# Substitutions in a helical minibinder against a bacterial SH3 domain-containing protein

The starting design was an 88-residue minibinder that rested two helices against an SH3 domain-containing protein from Gammaproteobacteria. Binding was never measured, and every structure and outcome described here was computed.

Target sequence: MEYKVVKDYQDAPESPIRIVKGERLQLVEESNPEGDWANWILCRGENKEGWVPKQILVIENNEVTVLEDYVANEHNLTVGEILVQEHELNGWIWSKKLGNSEELAWAPLNHLRAV

Starting design: QSVAIERARRLFGWLKKRYRGLAAALAASGSSSSSSSSLAAEAERVRRQANSARNLLRRFQMRGLSEEEMARELREFIRENGLEEFLQ

Computed backbone of the complex, before any changes:
Amino acid sequence: MEYKVVKDYQDAPESPIRIVKGERLQLVEESNPEGDWANWILCRGENKEGWVPKQILVIENNEVTVLEDYVANEHNLTVGEILVQEHELNGWIWSKKLGNSEELAWAPLNHLRAV
Amino acid sequence: QSVAIERARRLFGWLKKRYRGLAAALAASGSSSSSSSSLAAEAERVRRQANSARNLLRRFQMRGLSEEEMARELREFIRENGLEEFLQ
């Protein structure tokens, strides 16, 4: 599945959280279940913090256990770029830019249009 | 549309620029300099601040907070992290 960037995106994190299956982290906060950003958890470990899709977590009290490896690496996007999707999760595509890079990263579907 | 969200985005960008400047200075100073360890500690601190600022930006986008609540939290973040230079 290919997508064209229709809105610039420059919010990619400098230090994306990286977590592994079985890791336990503190649940700091849940996103608002209504609107465009439902199903996210702010997770905190000893030297890491970041928003993680709720779908890959088991929540118990104020902790989470990670169900699968996840890296929150994101593309910065310029209008007109083309992305090739590998899979989709929670309104984001794990993807690479067509033509010049093998780097896989998340891109927000609300900045994209299918082509 | 949100003034607070845009300002949080600018704070994140400002911290990224600072981190990249420190990282470049660290690379230029060589690995055997004693000032390199102090510069590396500062770069790491600013890297963590940038990450926290990015998480705050996402919190503003994700939680449905009022403009006033977001402005208060951004001011508090700035004060708690000693980032008043950003405000000038």

Helix 1 followed the target loop from Q10 to E14, where binder R9 and R20 formed salt bridges with D11 and E14, respectively. Helix 2 crossed a surface of acidic and aromatic residues. It placed binder N55 against target L42 and E49, binder R58 and M62 among the target's tryptophans, and binder R59 and R63 beside target E29. Each mutant was built on, and compared with, the best design so far, termed the incumbent.

## L to I at position 57

With L to I at position 57, predicted binding was weaker than for the incumbent, and the substitution was dropped. The helix 2 leucine had rested against target D11, which isoleucine only grazed. Binder F12 also lost contact with target P13, and binder R58 with target W37, suggesting that the altered branching disturbed packing more widely.

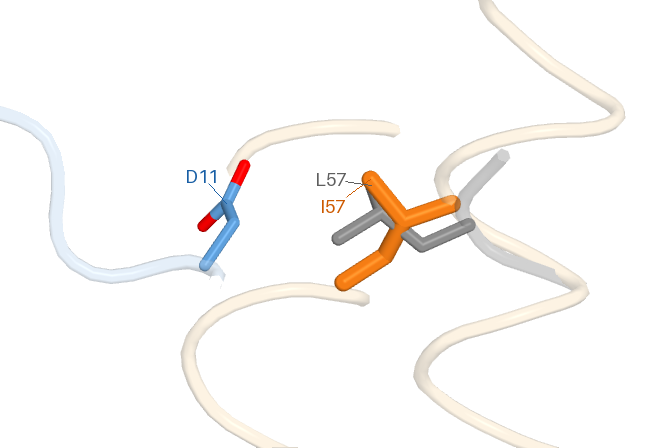
L to I at position 57 beside target D11, with the old side chain in gray, the new in orange and the target in blue. The close-ups each come from a single predicted structure, whose polar contacts are dashed; the discussion ignores those that don't recur across predictions.

## N to I at position 55

The N to I substitution at position 55 seemed to help predicted binding, and this mutant became the incumbent. Isoleucine stayed against target L42 and E49 but gave up asparagine's hydrogen bonds to target E49 and W51. A nonpolar side chain probably suited the strand surface around L42 well enough to outweigh that loss.

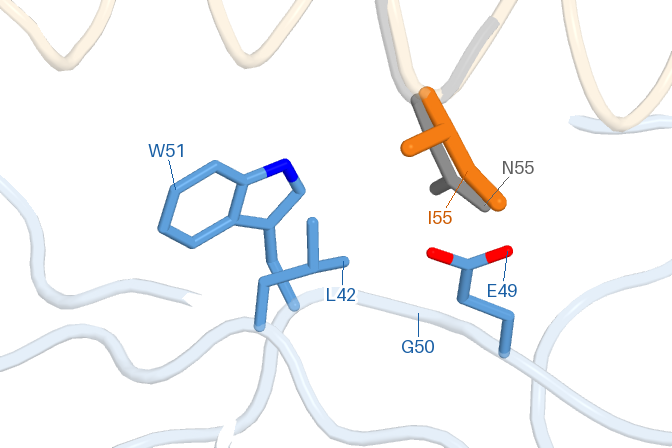
N to I at position 55, with target L42, E49, G50 and W51.

## R to K at position 47

Computed against the incumbent, R to K at position 47 was neutral for binding and was not kept. The helix 2 arginine had hydrogen-bonded to target S15, whereas the shorter lysine scarcely reached it. That bond therefore appeared to contribute little.

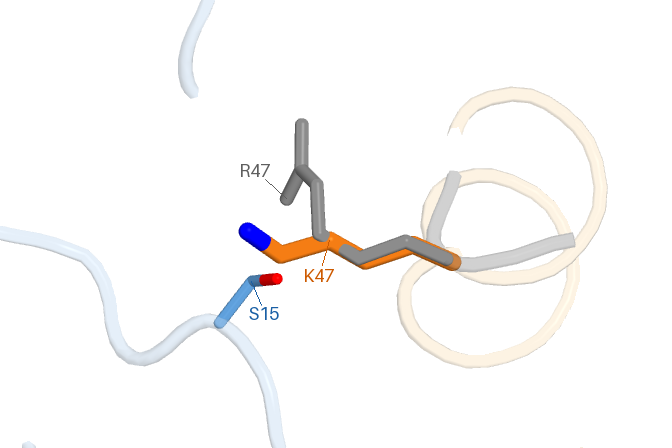
R to K at position 47, with target S15.

## R to Q at position 63

After R to Q at position 63, modelled engagement with the target likely intensified, and the substitution was carried forward. The salt bridge to target E29 gave way to hydrogen bonds with its side chain and with the backbone of target E30 and N32, while contact with S31 remained. Glutamine's amide can both donate and accept hydrogen bonds, which may have suited this stretch of accessible backbone.

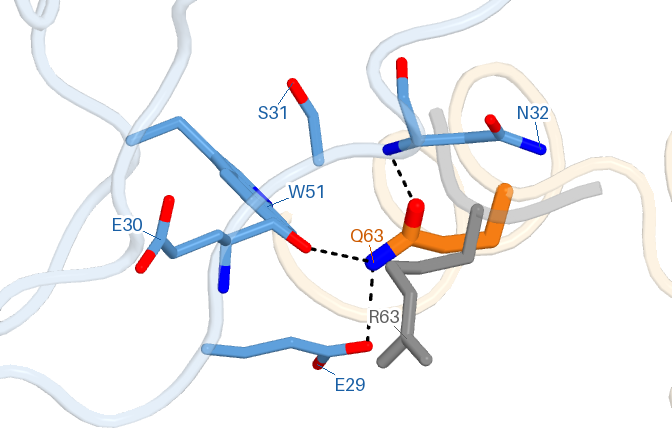
R to Q at position 63, with target E29, E30, S31, N32 and W51.

## F to H at position 12 and L to W at position 57

For the mutant combining F to H at position 12 with L to W at position 57, predicted affinity rose, and it replaced the incumbent. Both new side chains lay against target D11, as the old ones had, though histidine no longer touched target A12. Binder K16 gained a hydrogen bond to the A12 backbone, binder Q61 met target W37, and binder M62 recovered a backbone bond to target N32. These adjustments may have outweighed the lost salt bridge between binder R58 and target E74, but neither substitution could be credited alone.

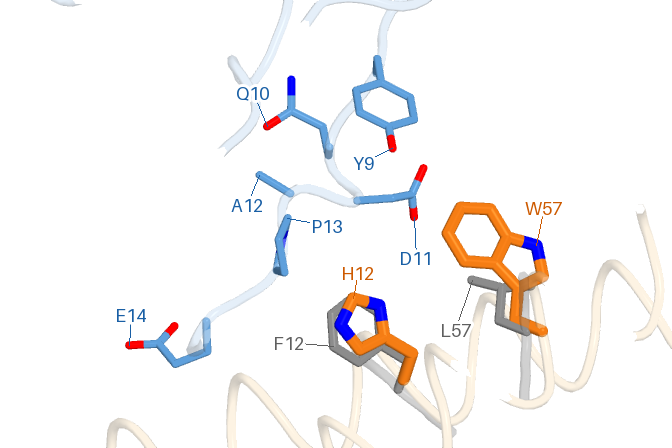
F to H at position 12 and L to W at position 57, with target Y9 through E14.

## R to Q at position 47 and R to M at position 58

The binder bearing R to Q at position 47 and R to M at position 58 was predicted to hold the target as well as the incumbent, which stayed in place. Glutamine preserved the contacts with target S15. Methionine remained against target W37 and W51 but lost contact with W92 and the hydrogen bond to Y9. Neither positive charge appeared essential.

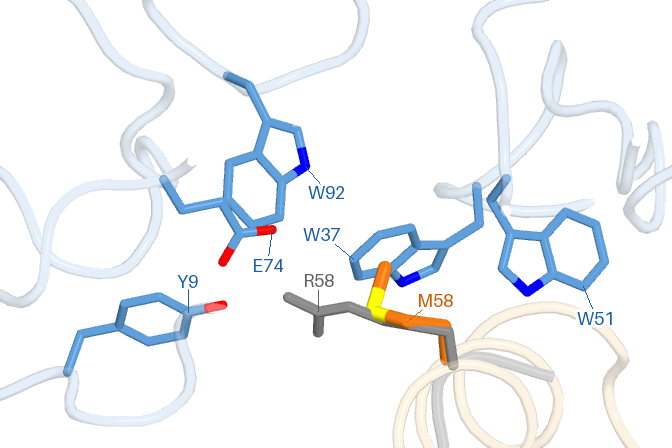
R to M at position 58, with target Y9, W37, W51, E74 and W92.

## M to F at position 62

With M to F at position 62, computed binding was about the same as for the incumbent, so methionine was retained. Phenylalanine likewise lay against target S31, W37, W40 and W51 and kept the backbone bond to N32, although binder R58 and Q61 lost contact with target W37. The tryptophan cluster seemed to accept either large nonpolar side chain.

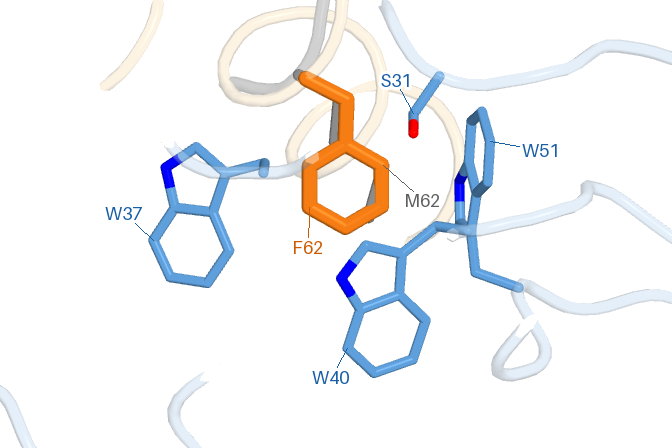
M to F at position 62, with target S31, W37, W40 and W51.

## A to E at position 27

The A to E substitution at position 27 seemed to do nothing to predicted binding and was not adopted. Neither residue at this helix 1 site made a lasting contact with the target, so the added charge presumably lay too far away to matter.

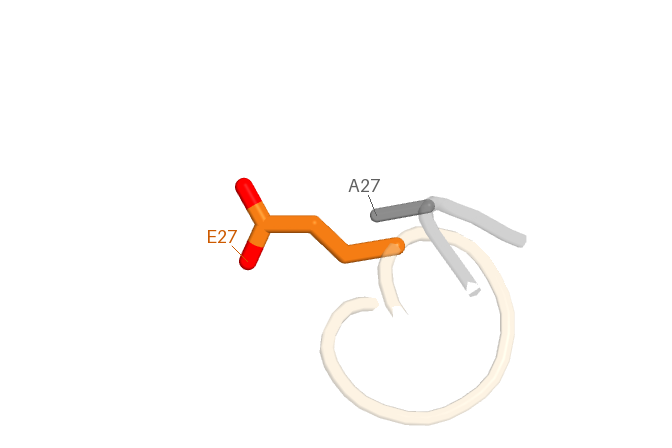
A to E at position 27, with no target residue near enough to be drawn.

## I to L at position 55

Computed against the incumbent, I to L at position 55 was unfavorable for binding and was discarded. Isoleucine had covered target L42, E49 and G50 and made a backbone hydrogen bond to W51, whereas leucine kept only the E49 contact. Because these side chains are similarly hydrophobic isomers, the result pointed to shape, with branching near the backbone apparently fitting better.

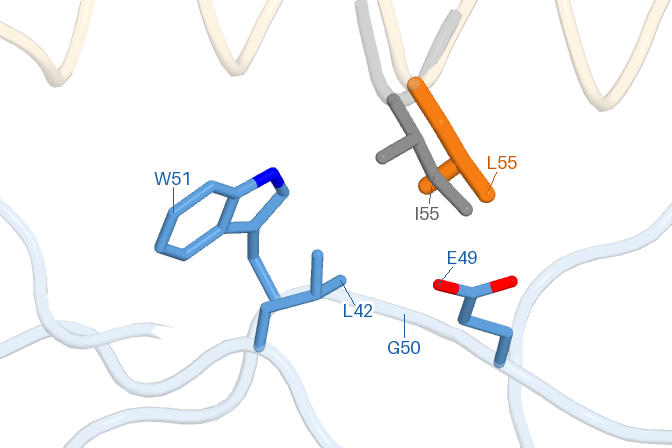
I to L at position 55, with target L42, E49, G50 and W51.

## R to N at position 54

After R to N at position 54, modelled engagement likely remained steady, and the incumbent stood. Arginine had hydrogen-bonded to target Y9 and the D11 backbone, leaned on P13 and paired with E74; asparagine merely brushed D11 and P13. Binder R58 took over the salt bridge to target E74, which may have offset the loss.

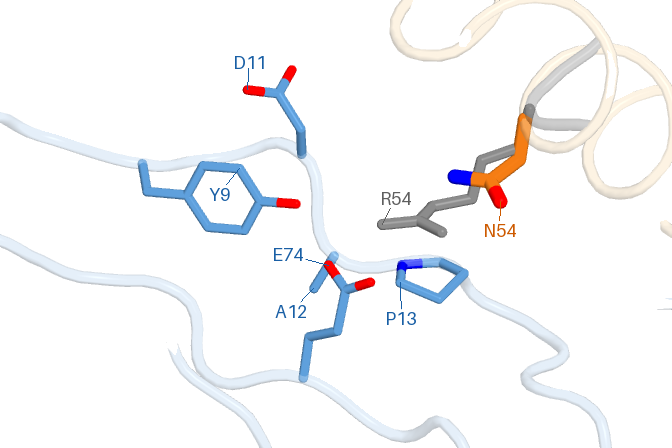
R to N at position 54, with target Y9, D11, A12, P13 and E74.

## R to K at position 20

For R to K at position 20, expected affinity stayed level, and the substitution was not kept. Lysine reproduced the salt bridge from helix 1 to target E14, suggesting that either basic residue could serve.

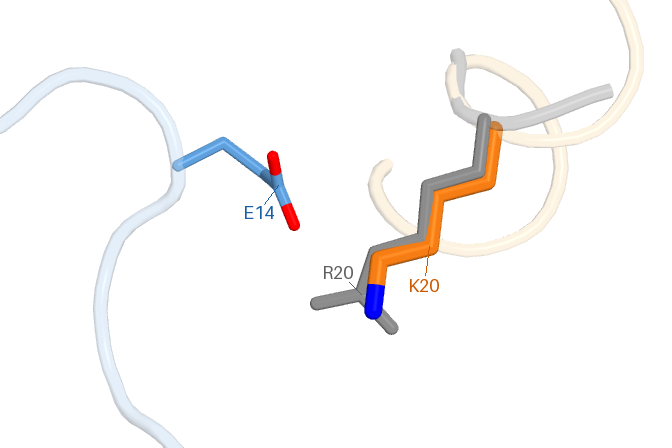
R to K at position 20, with target E14.

## R to E at position 59

The binder bearing R to E at position 59 was predicted to hold the target far less well than the incumbent and was rejected. Arginine had lain against target W51 and formed a salt bridge with E29. Glutamate lost both interactions and brought a negative charge close to E29, probably turning attraction into repulsion.

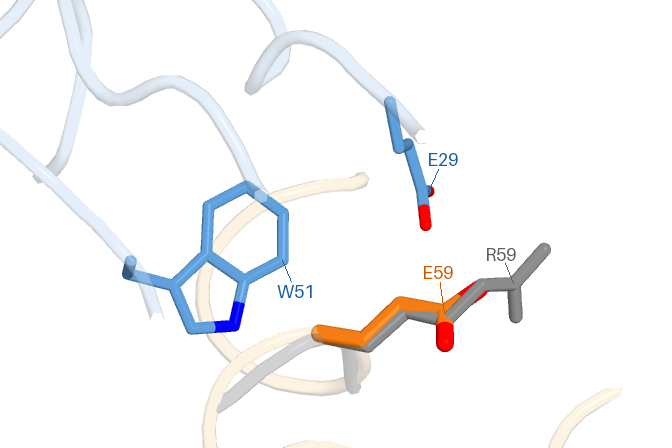
R to E at position 59, with target E29 and W51.

## R to Q at position 58

With R to Q at position 58, predicted binding roughly matched that of the incumbent, which was retained. Glutamine still touched target W51 but lost W37, W92 and the hydrogen bond to Y9. As with methionine, the position seemed more tolerant than arginine's contacts implied.

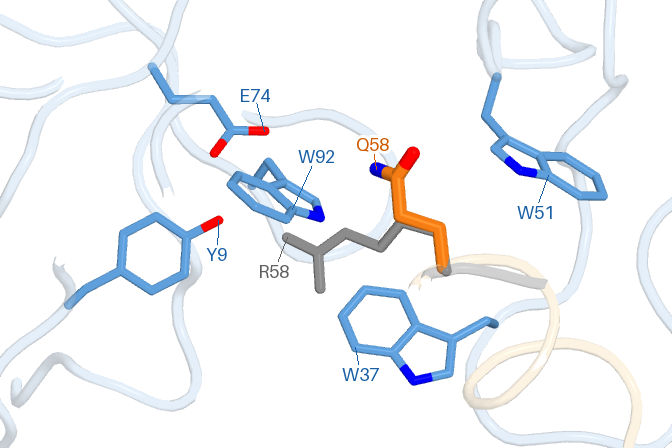
R to Q at position 58, with target Y9, W37, W51, E74 and W92.

## Q to R at position 61 and M to R at position 62

Together, Q to R at position 61 and M to R at position 62 seemed to hurt predicted binding, and neither was kept. Binder R61 still met target W37, and binder R62 stayed among the tryptophans but lost target S31. Binder R58 also parted from target W37 and W51. Crowding positive charges over this aromatic patch may have been unfavorable, although the two effects could not be separated.

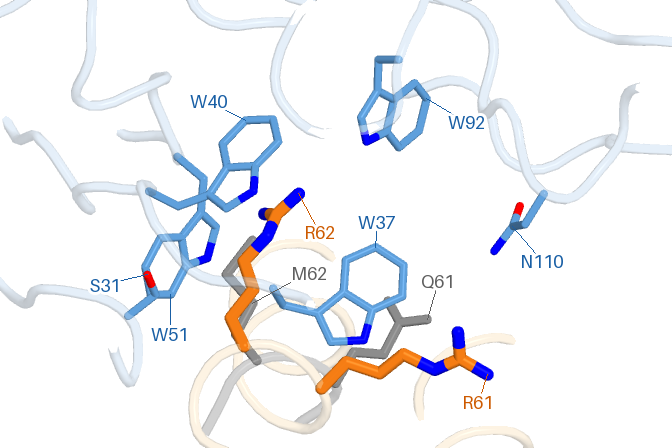
Q to R at position 61 and M to R at position 62, with target S31, W37, W40, W51, W92 and N110.

## I to K at position 55

Computed against the incumbent, I to K at position 55 was strongly unfavorable for binding and was dropped. Lysine only skimmed target E49, losing L42, G50 and the backbone bond to W51. Nearby, binder N51 and R54 lost hydrogen bonds to target E49 and Y9, respectively. A long, charged side chain apparently could not replace compact nonpolar packing, even beside a glutamate.

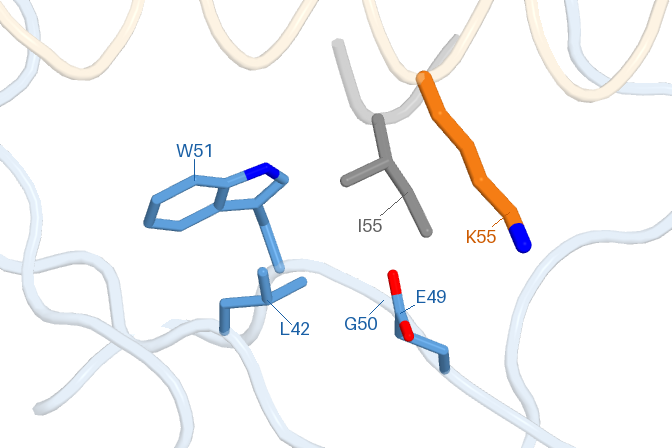
I to K at position 55, with target L42, E49, G50 and W51.

## R to M at position 54

After R to M at position 54, modelled engagement likely held steady, and the incumbent was unchanged. Methionine kept only the contact with target P13, while binder R58 again paired with target E74. As with asparagine, this exchange may have compensated for the missing polar interactions.

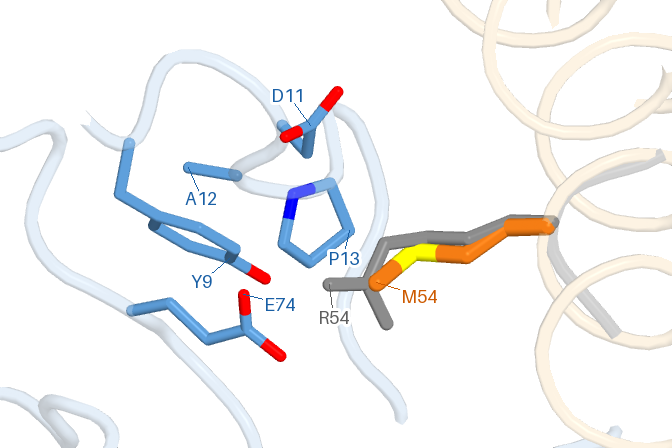
R to M at position 54, with target Y9, D11, A12, P13 and E74.

## The final design and the target's preferences

The best design carried F to H at position 12, N to I at position 55, L to W at position 57 and R to Q at position 63. Its predicted binding was far better than that of the starting design, and its interface was modelled with confidence.

Final design: QSVAIERARRLHGWLKKRYRGLAAALAASGSSSSSSSSLAAEAERVRRQANSARILWRRFQMQGLSEEEMARELREFIRENGLEEFLQ

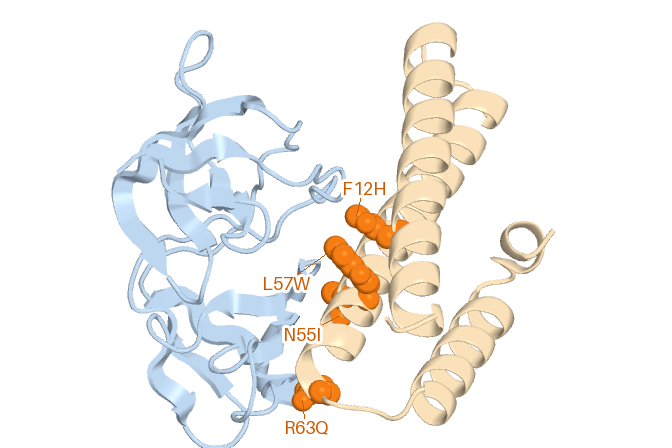
The final complex, with the target in pale blue, the binder in pale orange and the side chains that differ from the start as orange spheres.

The predictions placed the clearest requirements on binder helix 2. They favored isoleucine at position 55 against target L42, E49 and G50, arginine at 59 opposite target E29, and glutamine at 63 along the target backbone at E30 and N32. Either methionine or phenylalanine at 62 suited the tryptophan cluster, and histidine at 12 with tryptophan at 57 was favored as a pair beside target D11. Binder positions 20, 27, 47, 54 and 58 tolerated the substitutions tried, although 54 and 58 were never changed together.

The predictions weighed most heavily against lysine at 55 and an acidic residue at 59. They also disfavored leucine at 55, isoleucine at 57, and arginines at both 61 and 62.